The starting design was a three-helix minibinder of 73 residues, lying across a strand and nearby loops of a DUF4352 domain-containing protein from Bacillus. All structures and binding effects here are computed estimates, untested by experiment.

Target sequence: MYSSKLSNKDNQRFLILHKRYREDFSPYLLSFFMRKKANIGDELRVRDVIFKVNEVSTTTEINDGQFISYKPNNDGAIFYLVNITIRNAGQESITTDTSFFELHKDKIKYSPSRIITADSGFFYYEGINPGLSQTGSVTFEVPQNESGFVLQVQTGMFGTEKGEINLQ

Starting design: ESRQNRYVRRPRRDVRRVLGGIREIVREAPSYAIAEELVFDELRYLKAEYQMHVDEDKARAYLRQIKAEVAAE

Folding the sequences together gives this model.
Amino acid sequence: MYSSKLSNKDNQRFLILHKRYREDFSPYLLSFFMRKKANIGDELRVRDVIFKVNEVSTTTEINDGQFISYKPNNDGAIFYLVNITIRNAGQESITTDTSFFELHKDKIKYSPSRIITADSGFFYYEGINPGLSQTGSVTFEVPQNESGFVLQVQTGMFGTEKGEINLQ
Amino acid sequence: ESRQNRYVRRPRRDVRRVLGGIREIVREAPSYAIAEELVFDELRYLKAEYQMHVDEDKARAYLRQIKAEVAAE
Repeated sequence: MYSSKLSNKDNQRFLILHKRYREDFSPYLLSFFMRKKANIGDELRVRDVIFKVNEVSTTTEINDGQFISYKPNNDGAIFYLVNITIRNAGQESITTDTSFFELHKDKIKYSPSRIITADSGFFYYEGINPGLSQTGSVTFEVPQNESGFVLQVQTGMFGTEKGEINLQ
Repeated sequence: ESRQNRYVRRPRRDVRRVLGGIREIVREAPSYAIAEELVFDELRYLKAEYQMHVDEDKARAYLRQIKAEVAAE
């Protein structure tokens, strides 16, 4: 006989299993099946951080002052600029870094370029106190004439919650 | 007692900190030749760390402008 411990209790077995399953996997399942999605101009919340892509653009060269410039490392590549606002909606300071951003085209993933300029128009990876925000462009090196990118955002390398922003 | 521990690693150098410090290097160095050497040492470090190109002729012209500005203070 199957356990009489759950006497007349198929519901209790399912309830206990649901309870364990939910508690053990709840954050994981939510992350896996329910990705947050947004478009350019939308605010998108991930954990205690609010992201908004303001615009995108491309350029073949980035100049920083009178004597510094940046060019794509590879033939056939271009810089893809994502102007983004990050707001700290939490109660503690956050430290931003390049793991917050990943550009996707189908299965291809791009990390931000190692370009840090003195120009205030570019995103500067630093701390953001509660209630404050930073706006700037994040740079990716991608093939020319490529389109249909999605920006994946998160709040750090070890975060489980992610958002997706359609950049087309 | 020793001074503050010189082995405490500075935060990672970046372009903003280097460019923002050029005027002070020119002001404080014992000579312009030394100031120029120190600035180009920093720029070489950044070039090695980033996808950065430095136009050396324009950088020298910029440093001469800073020298003139500092001298006029």

The binder's L19, L43, K58, A59 and Y62 gathered around target F67. In a binder loop, M52 lay against target I68 and Y70, while H53 and D55 made backbone-to-backbone hydrogen bonds with target S69 and F67. The first two helices also reached the target loop around R114 and I116.

The first variant combined V15A and E49A. V15 had rested on target I116, and E49 had formed a salt bridge with target R114. According to the model, binding decreased. A15 only grazed I116, and A49 kept a backbone hydrogen bond but lost the charge pairing. Either loss could have mattered in this pose.

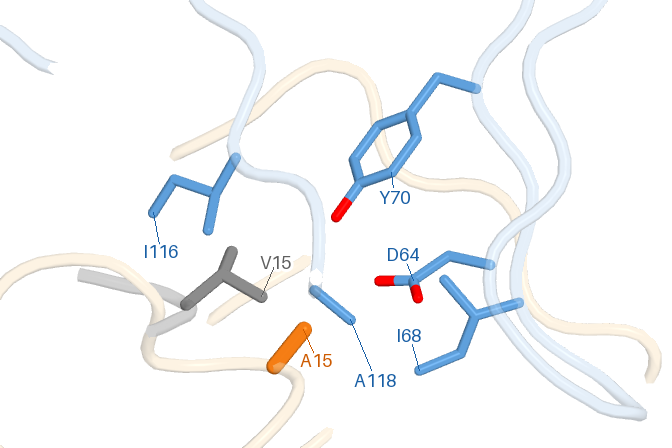
V15A near target I68, Y70 and I116, with the old side chain gray, the new one orange and target residues blue. Throughout, dashed lines are the polar contacts of just the one model drawn; the text goes by what most predictions agree on, which may be fewer bonds.

E49D shortened that same salt-bridging residue, and A59M enlarged one lying against target F67. The variant was expected to fall short of the parent, still the starting design. It had no reliable pose, so poor reach by aspartate and crowding by methionine remained guesses.

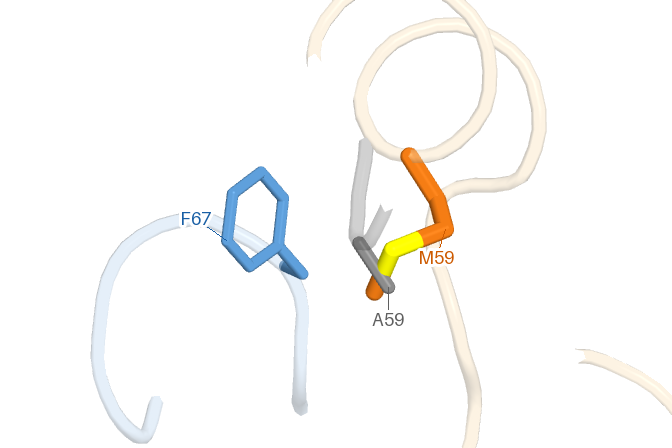
A59M beside target F67.

P11Q and V18F replaced two first-helix residues that had no consistent target contact. Carrying them, the binder improved in predicted binding and became the parent. Q11 hydrogen-bonded to target Y70, and F18 packed against target F67. The pose shifted too, bringing binder S2 to target D97 and Q4 to target T98, while binder Y50 left target I116. Aromatic packing and a new polar partner may both have helped, as might removing a proline from a helix.

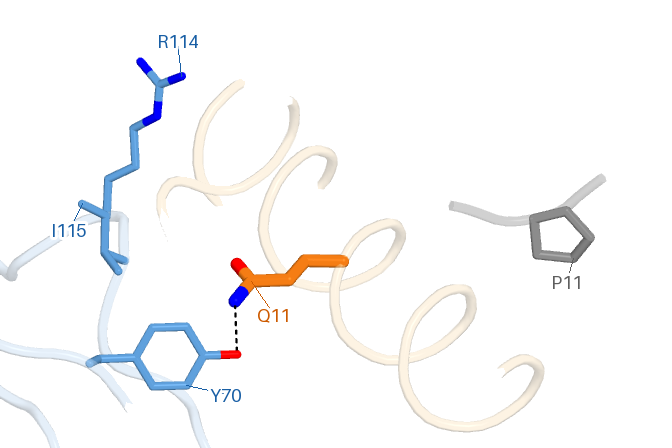
P11Q near target Y70, R114 and I115, with the old binder laid onto the new pose.

Next came Q4S, R12K and Y50F. Q4 had touched target T98 and R114 and hydrogen-bonded to the P112 backbone. R12 had bonded to the target's A118 backbone and leaned on Y124, while Y50 had merely brushed target Y70. Predicted affinity fell. S4 scarcely reached T98, K12 kept only the Y124 packing, and F50 had no lasting contact. The shorter side chains at 4 and 12 probably loosened the first helix's hold.

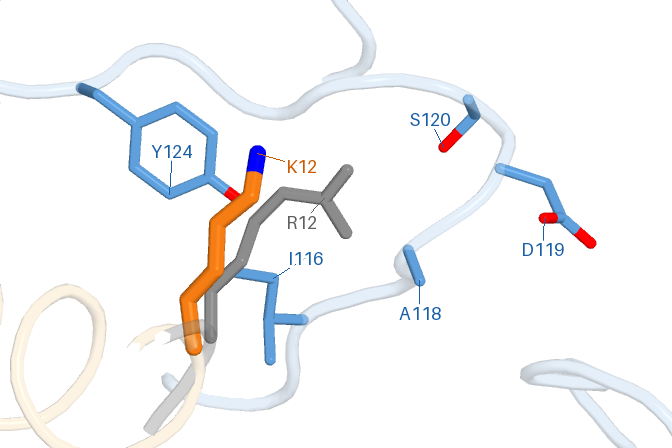
R12K near target I116, A118 and Y124.

Y7T, Q11M and H53K were made together. Y7 had lain on target R114, Q11 had bonded to target Y70, and H53 had touched target K71 while pairing with the S69 backbone. The changes appeared to impair modelled binding severely, and no dependable pose emerged. Losing a ring and a polar amide, or putting a lysine beside K71, could each have contributed.

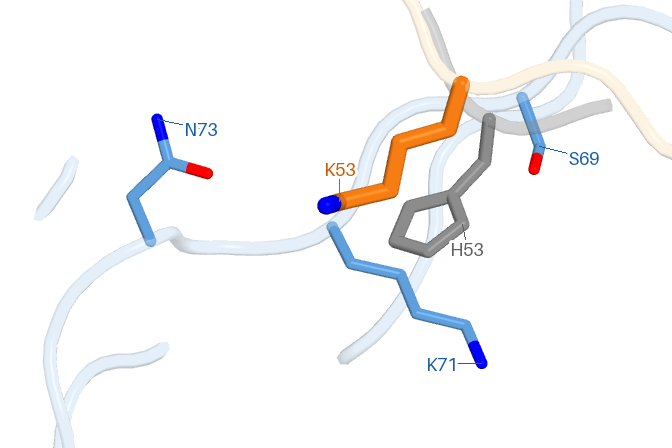
H53K near target S69, K71 and N73.

R16A and L19A trimmed a residue salt-bridged to target D64 and another packed against target F67. Computed binding went down. Neither alanine held a contact, and new packing by binder R12 and F18 apparently did not compensate. Thinner cover over F67 was a plausible cost, though not separable from the lost salt bridge.

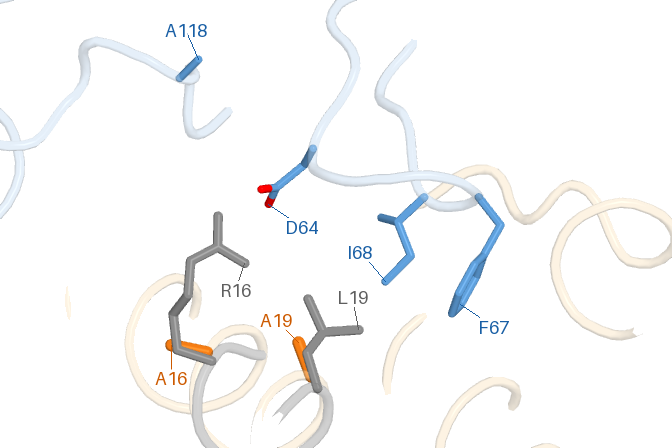
R16A and L19A near target D64, F67, I68 and A118.

Q4Y, Q11M and R16V replaced residues that had bonded to the target's P112 backbone, Y70 and D64, respectively. In the model, they decreased binding. Y4 found the target's S113 backbone and M11 packed on target I116, but V16 made no stable contact, and binder S2 and N5 lost their hydrogen bonds to target D97. The added packing seemingly did not repay the polar losses.

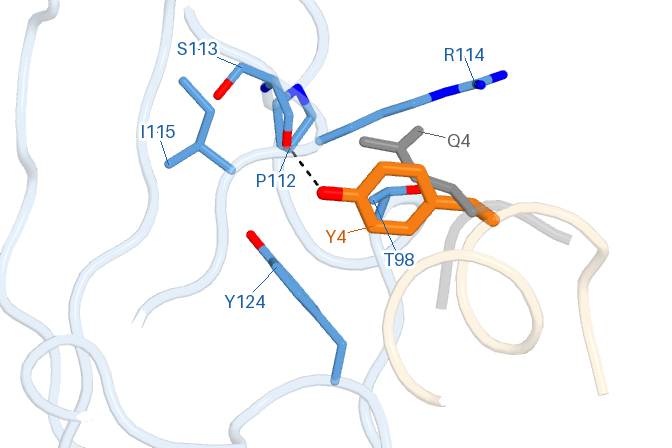
Q4Y near target T98, P112, S113 and R114.

E1N changed a residue that hardly touched target D97, and H53F the one beside target S69 and K71. The variant was expected to fall far short of the parent. F53 kept histidine's contacts, and N1 grazed target T98. Binder S2 lost its bonds to D97 and N5 its bond to the target's T96 backbone, but the contacts did not fully explain so large a drop.

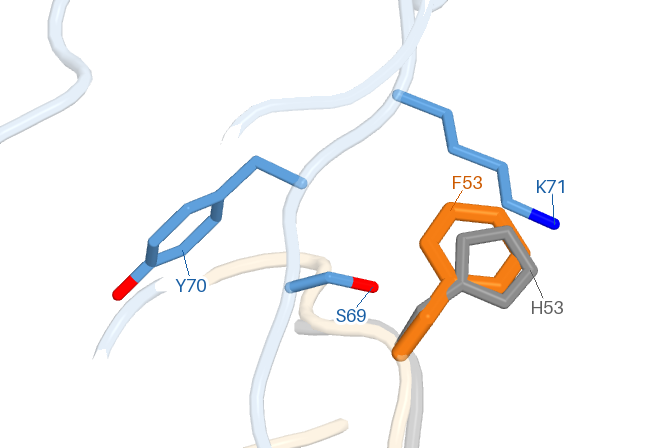
H53F beside target S69, Y70 and K71.

S2N and N5D altered two residues hydrogen-bonded to target D97, alongside H53A and K58L, where the old side chains had touched target K71 and F67. With these, the binder was impaired in predicted binding. N2 lost the D97 bonds, and D5, though bonded to target T98 and Y125, set a negative charge beside D97, probably a repulsive one. A53 lost K71 but kept its backbone pairing, and L58 still touched F67.

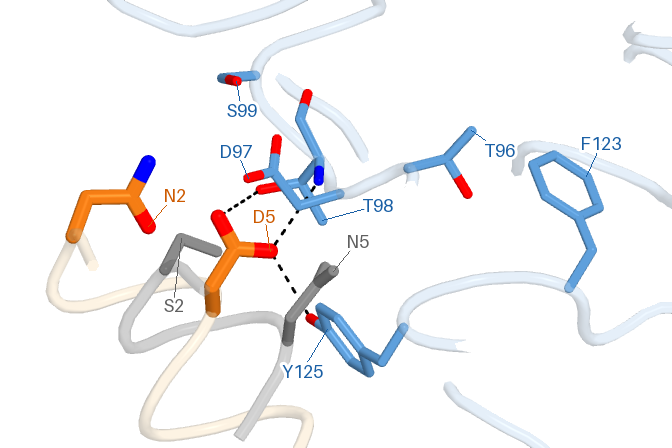
N5D and S2N near target D97, T98 and Y125.

F18M and M52I changed the ring resting on target F67 and the methionine lying on target I68 and Y70. Predicted affinity dropped. I52 preserved its predecessor's contacts, but M18 left F67, and binder Q11 lost its bond to Y70. The flexible chain at 18 was probably a poor substitute for a flat aromatic face.

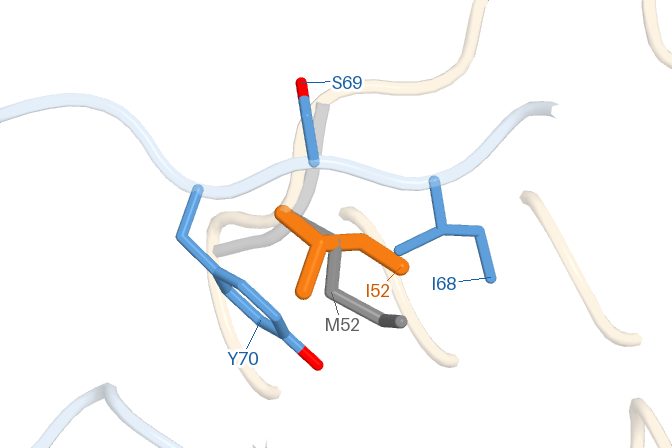
M52I beside target I68, S69 and Y70.

Q4L replaced the glutamine touching target T98, P112 and R114, and V8L lengthened a valine that only skimmed target R114 and T117. The pair appeared to improve modelled binding and was carried forward. L4 packed against T98, P112 and R114 without the old hydrogen bond, while L8 reached R114, I115, I116 and Y125 on the target. Leucine's extra length at 8 probably buried nonpolar surface that valine had missed, although the two changes were not tested separately.

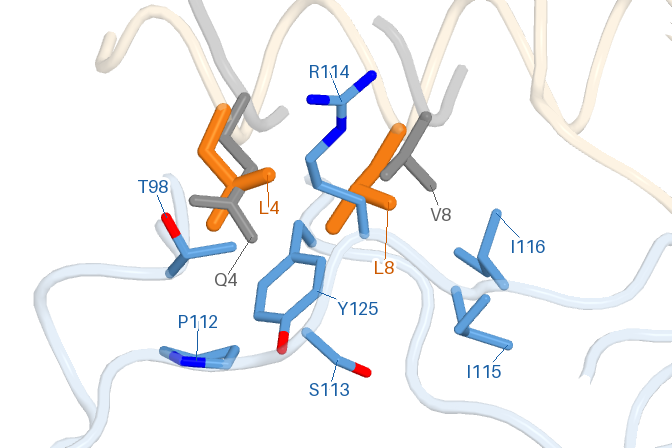
V8L and Q4L near target T98, P112, R114, I115, I116 and Y125.

R16V, I22M and F40M followed. In this parent R16 only brushed target A118, I22 hardly reached target F67, and F40 had no regular contact. Computed binding went up, making this the new parent. V16 settled against A118 and M22 against F67, while M40 stayed off the interface and binder K58 drew back from F67. Closer nonpolar packing was the likely benefit. R16V had earlier been part of a losing variant, so its value may have depended on the surrounding changes.

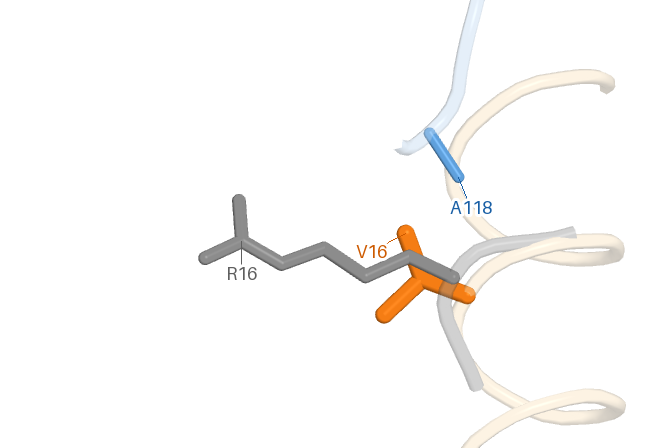
R16V beside target A118.

Q11Y replaced the glutamine bonded to target Y70 and the I116 backbone, and K58P a lysine now just grazing target Q66 and F67. According to the model, binding decreased sharply. Y11 kept the Y70 bond and packed on both residues but lost the backbone bond, and binder L43 left target I68. P58 touched F67, yet proline lacks a backbone NH and may have strained the third helix.

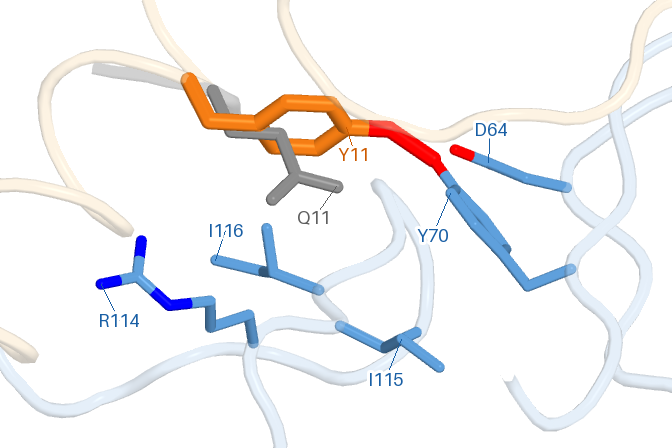
Q11Y near target Y70, R114 and I116.

L4E, Y7F, L8K and Y50W came as a set. L4, Y7 and L8 had all packed around target R114, and Y50 had lightly touched target Y70. The variant was expected to bind far less well than the parent, and its pose was uncertain. Putting charges in place of two well-packed leucines seemed the likeliest cause.

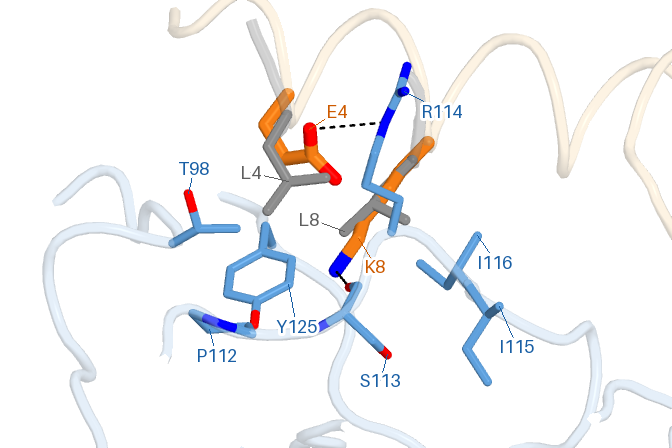
L8K and L4E near target T98, P112, R114, I116 and Y125.

Y7D and R12D put aspartates where tyrosine had lain on target R114 and arginine on target I116 and Y124. Carrying them, the binder was greatly impaired in predicted binding, with no trustworthy pose. Aspartate is short and a poor helix former, so it probably could not replace that packing, even with a positive R114 nearby.

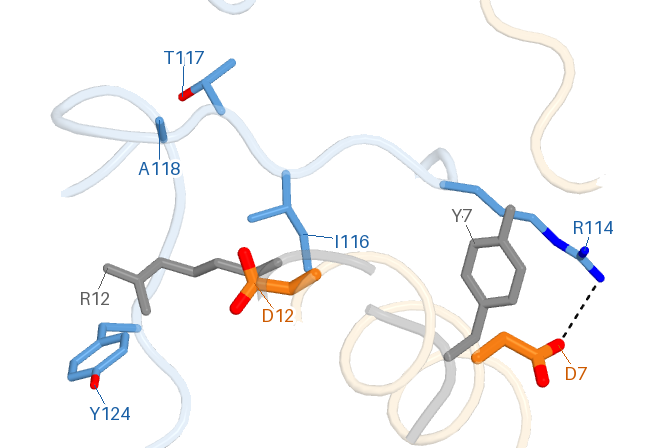
R12D and Y7D near target R114, I116 and Y124.

L8A cut back the leucine spanning target R114 to I116 and Y125, while F18M and A59L changed two residues on target F67. Predicted affinity fell steeply. A8 retained only I116, M18 had no persistent contact, and L59 stayed on F67. Binder L4, N5 and Q11 each lost an interaction as well. Weakening both nonpolar patches at once probably accounted for the drop.

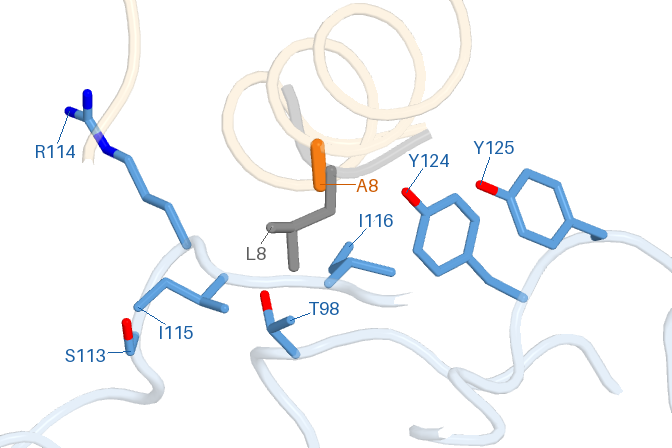
L8A near target R114, I115, I116 and Y125.

E24R, K47S, E49R and Q65E changed residues with no sustained target contact, E49 having by then lost its original salt bridge. They appeared to improve modelled binding and were kept. None of the new side chains engaged the target, so contacts did not explain the gain. Altered surface charge or helix stability was possible.

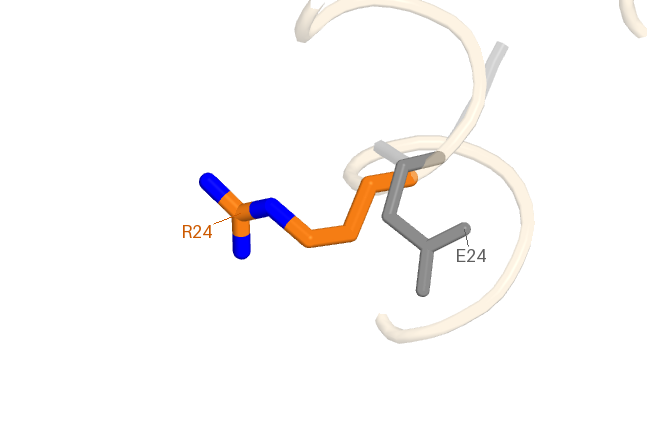
E24R, with no target residue close enough to be drawn.

That variant was the best overall, predicted to bind far better than the start and with a confidently modelled interface. It carried Q4L, V8L, P11Q, R16V, V18F, I22M, E24R, F40M, K47S, E49R and Q65E.

Final design: ESRLNRYLRRQRRDVVRFLGGMRRIVREAPSYAIAEELVMDELRYLSARYQMHVDEDKARAYLREIKAEVAAE

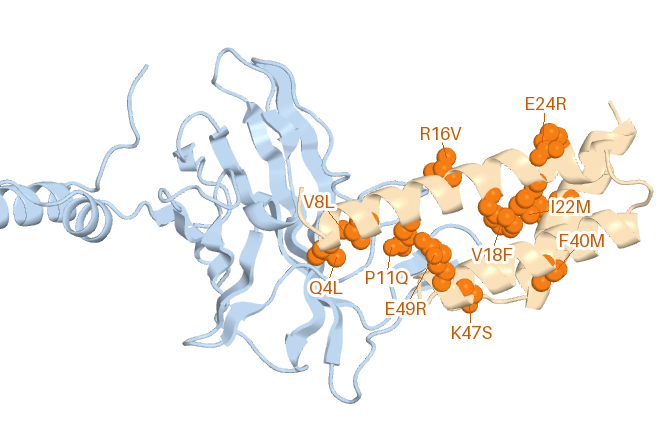
The whole final complex, with the target pale blue, the binder pale orange and side chains that differ from the start as orange spheres.

For this target, the predictions favored covering two nonpolar patches, with the caveat that every variant combined changes. Target F67 suited an aromatic ring at binder position 18, surrounded by L19, M22, L43, a small A59 and Y62. The target surface around R114, I116 and Y125 suited leucines at 4 and 8, tyrosine at 7 and a long arginine at 12, which finally also paired with target E126.

Around those patches, the models favored glutamine at 11 to bridge target Y70 and the I116 backbone, and neutral hydrogen-bonding S2 and N5 beside target D97 and T98. The binder's loop was best left as it began, with M52 on target I68 and Y70, and H53 and D55 pairing with the target backbone. The predictions argued against small or charged replacements at 4, 7 and 8, acidic residues at 5 or 12, methionine at 18, bulk at 59 and proline within a contacting helix.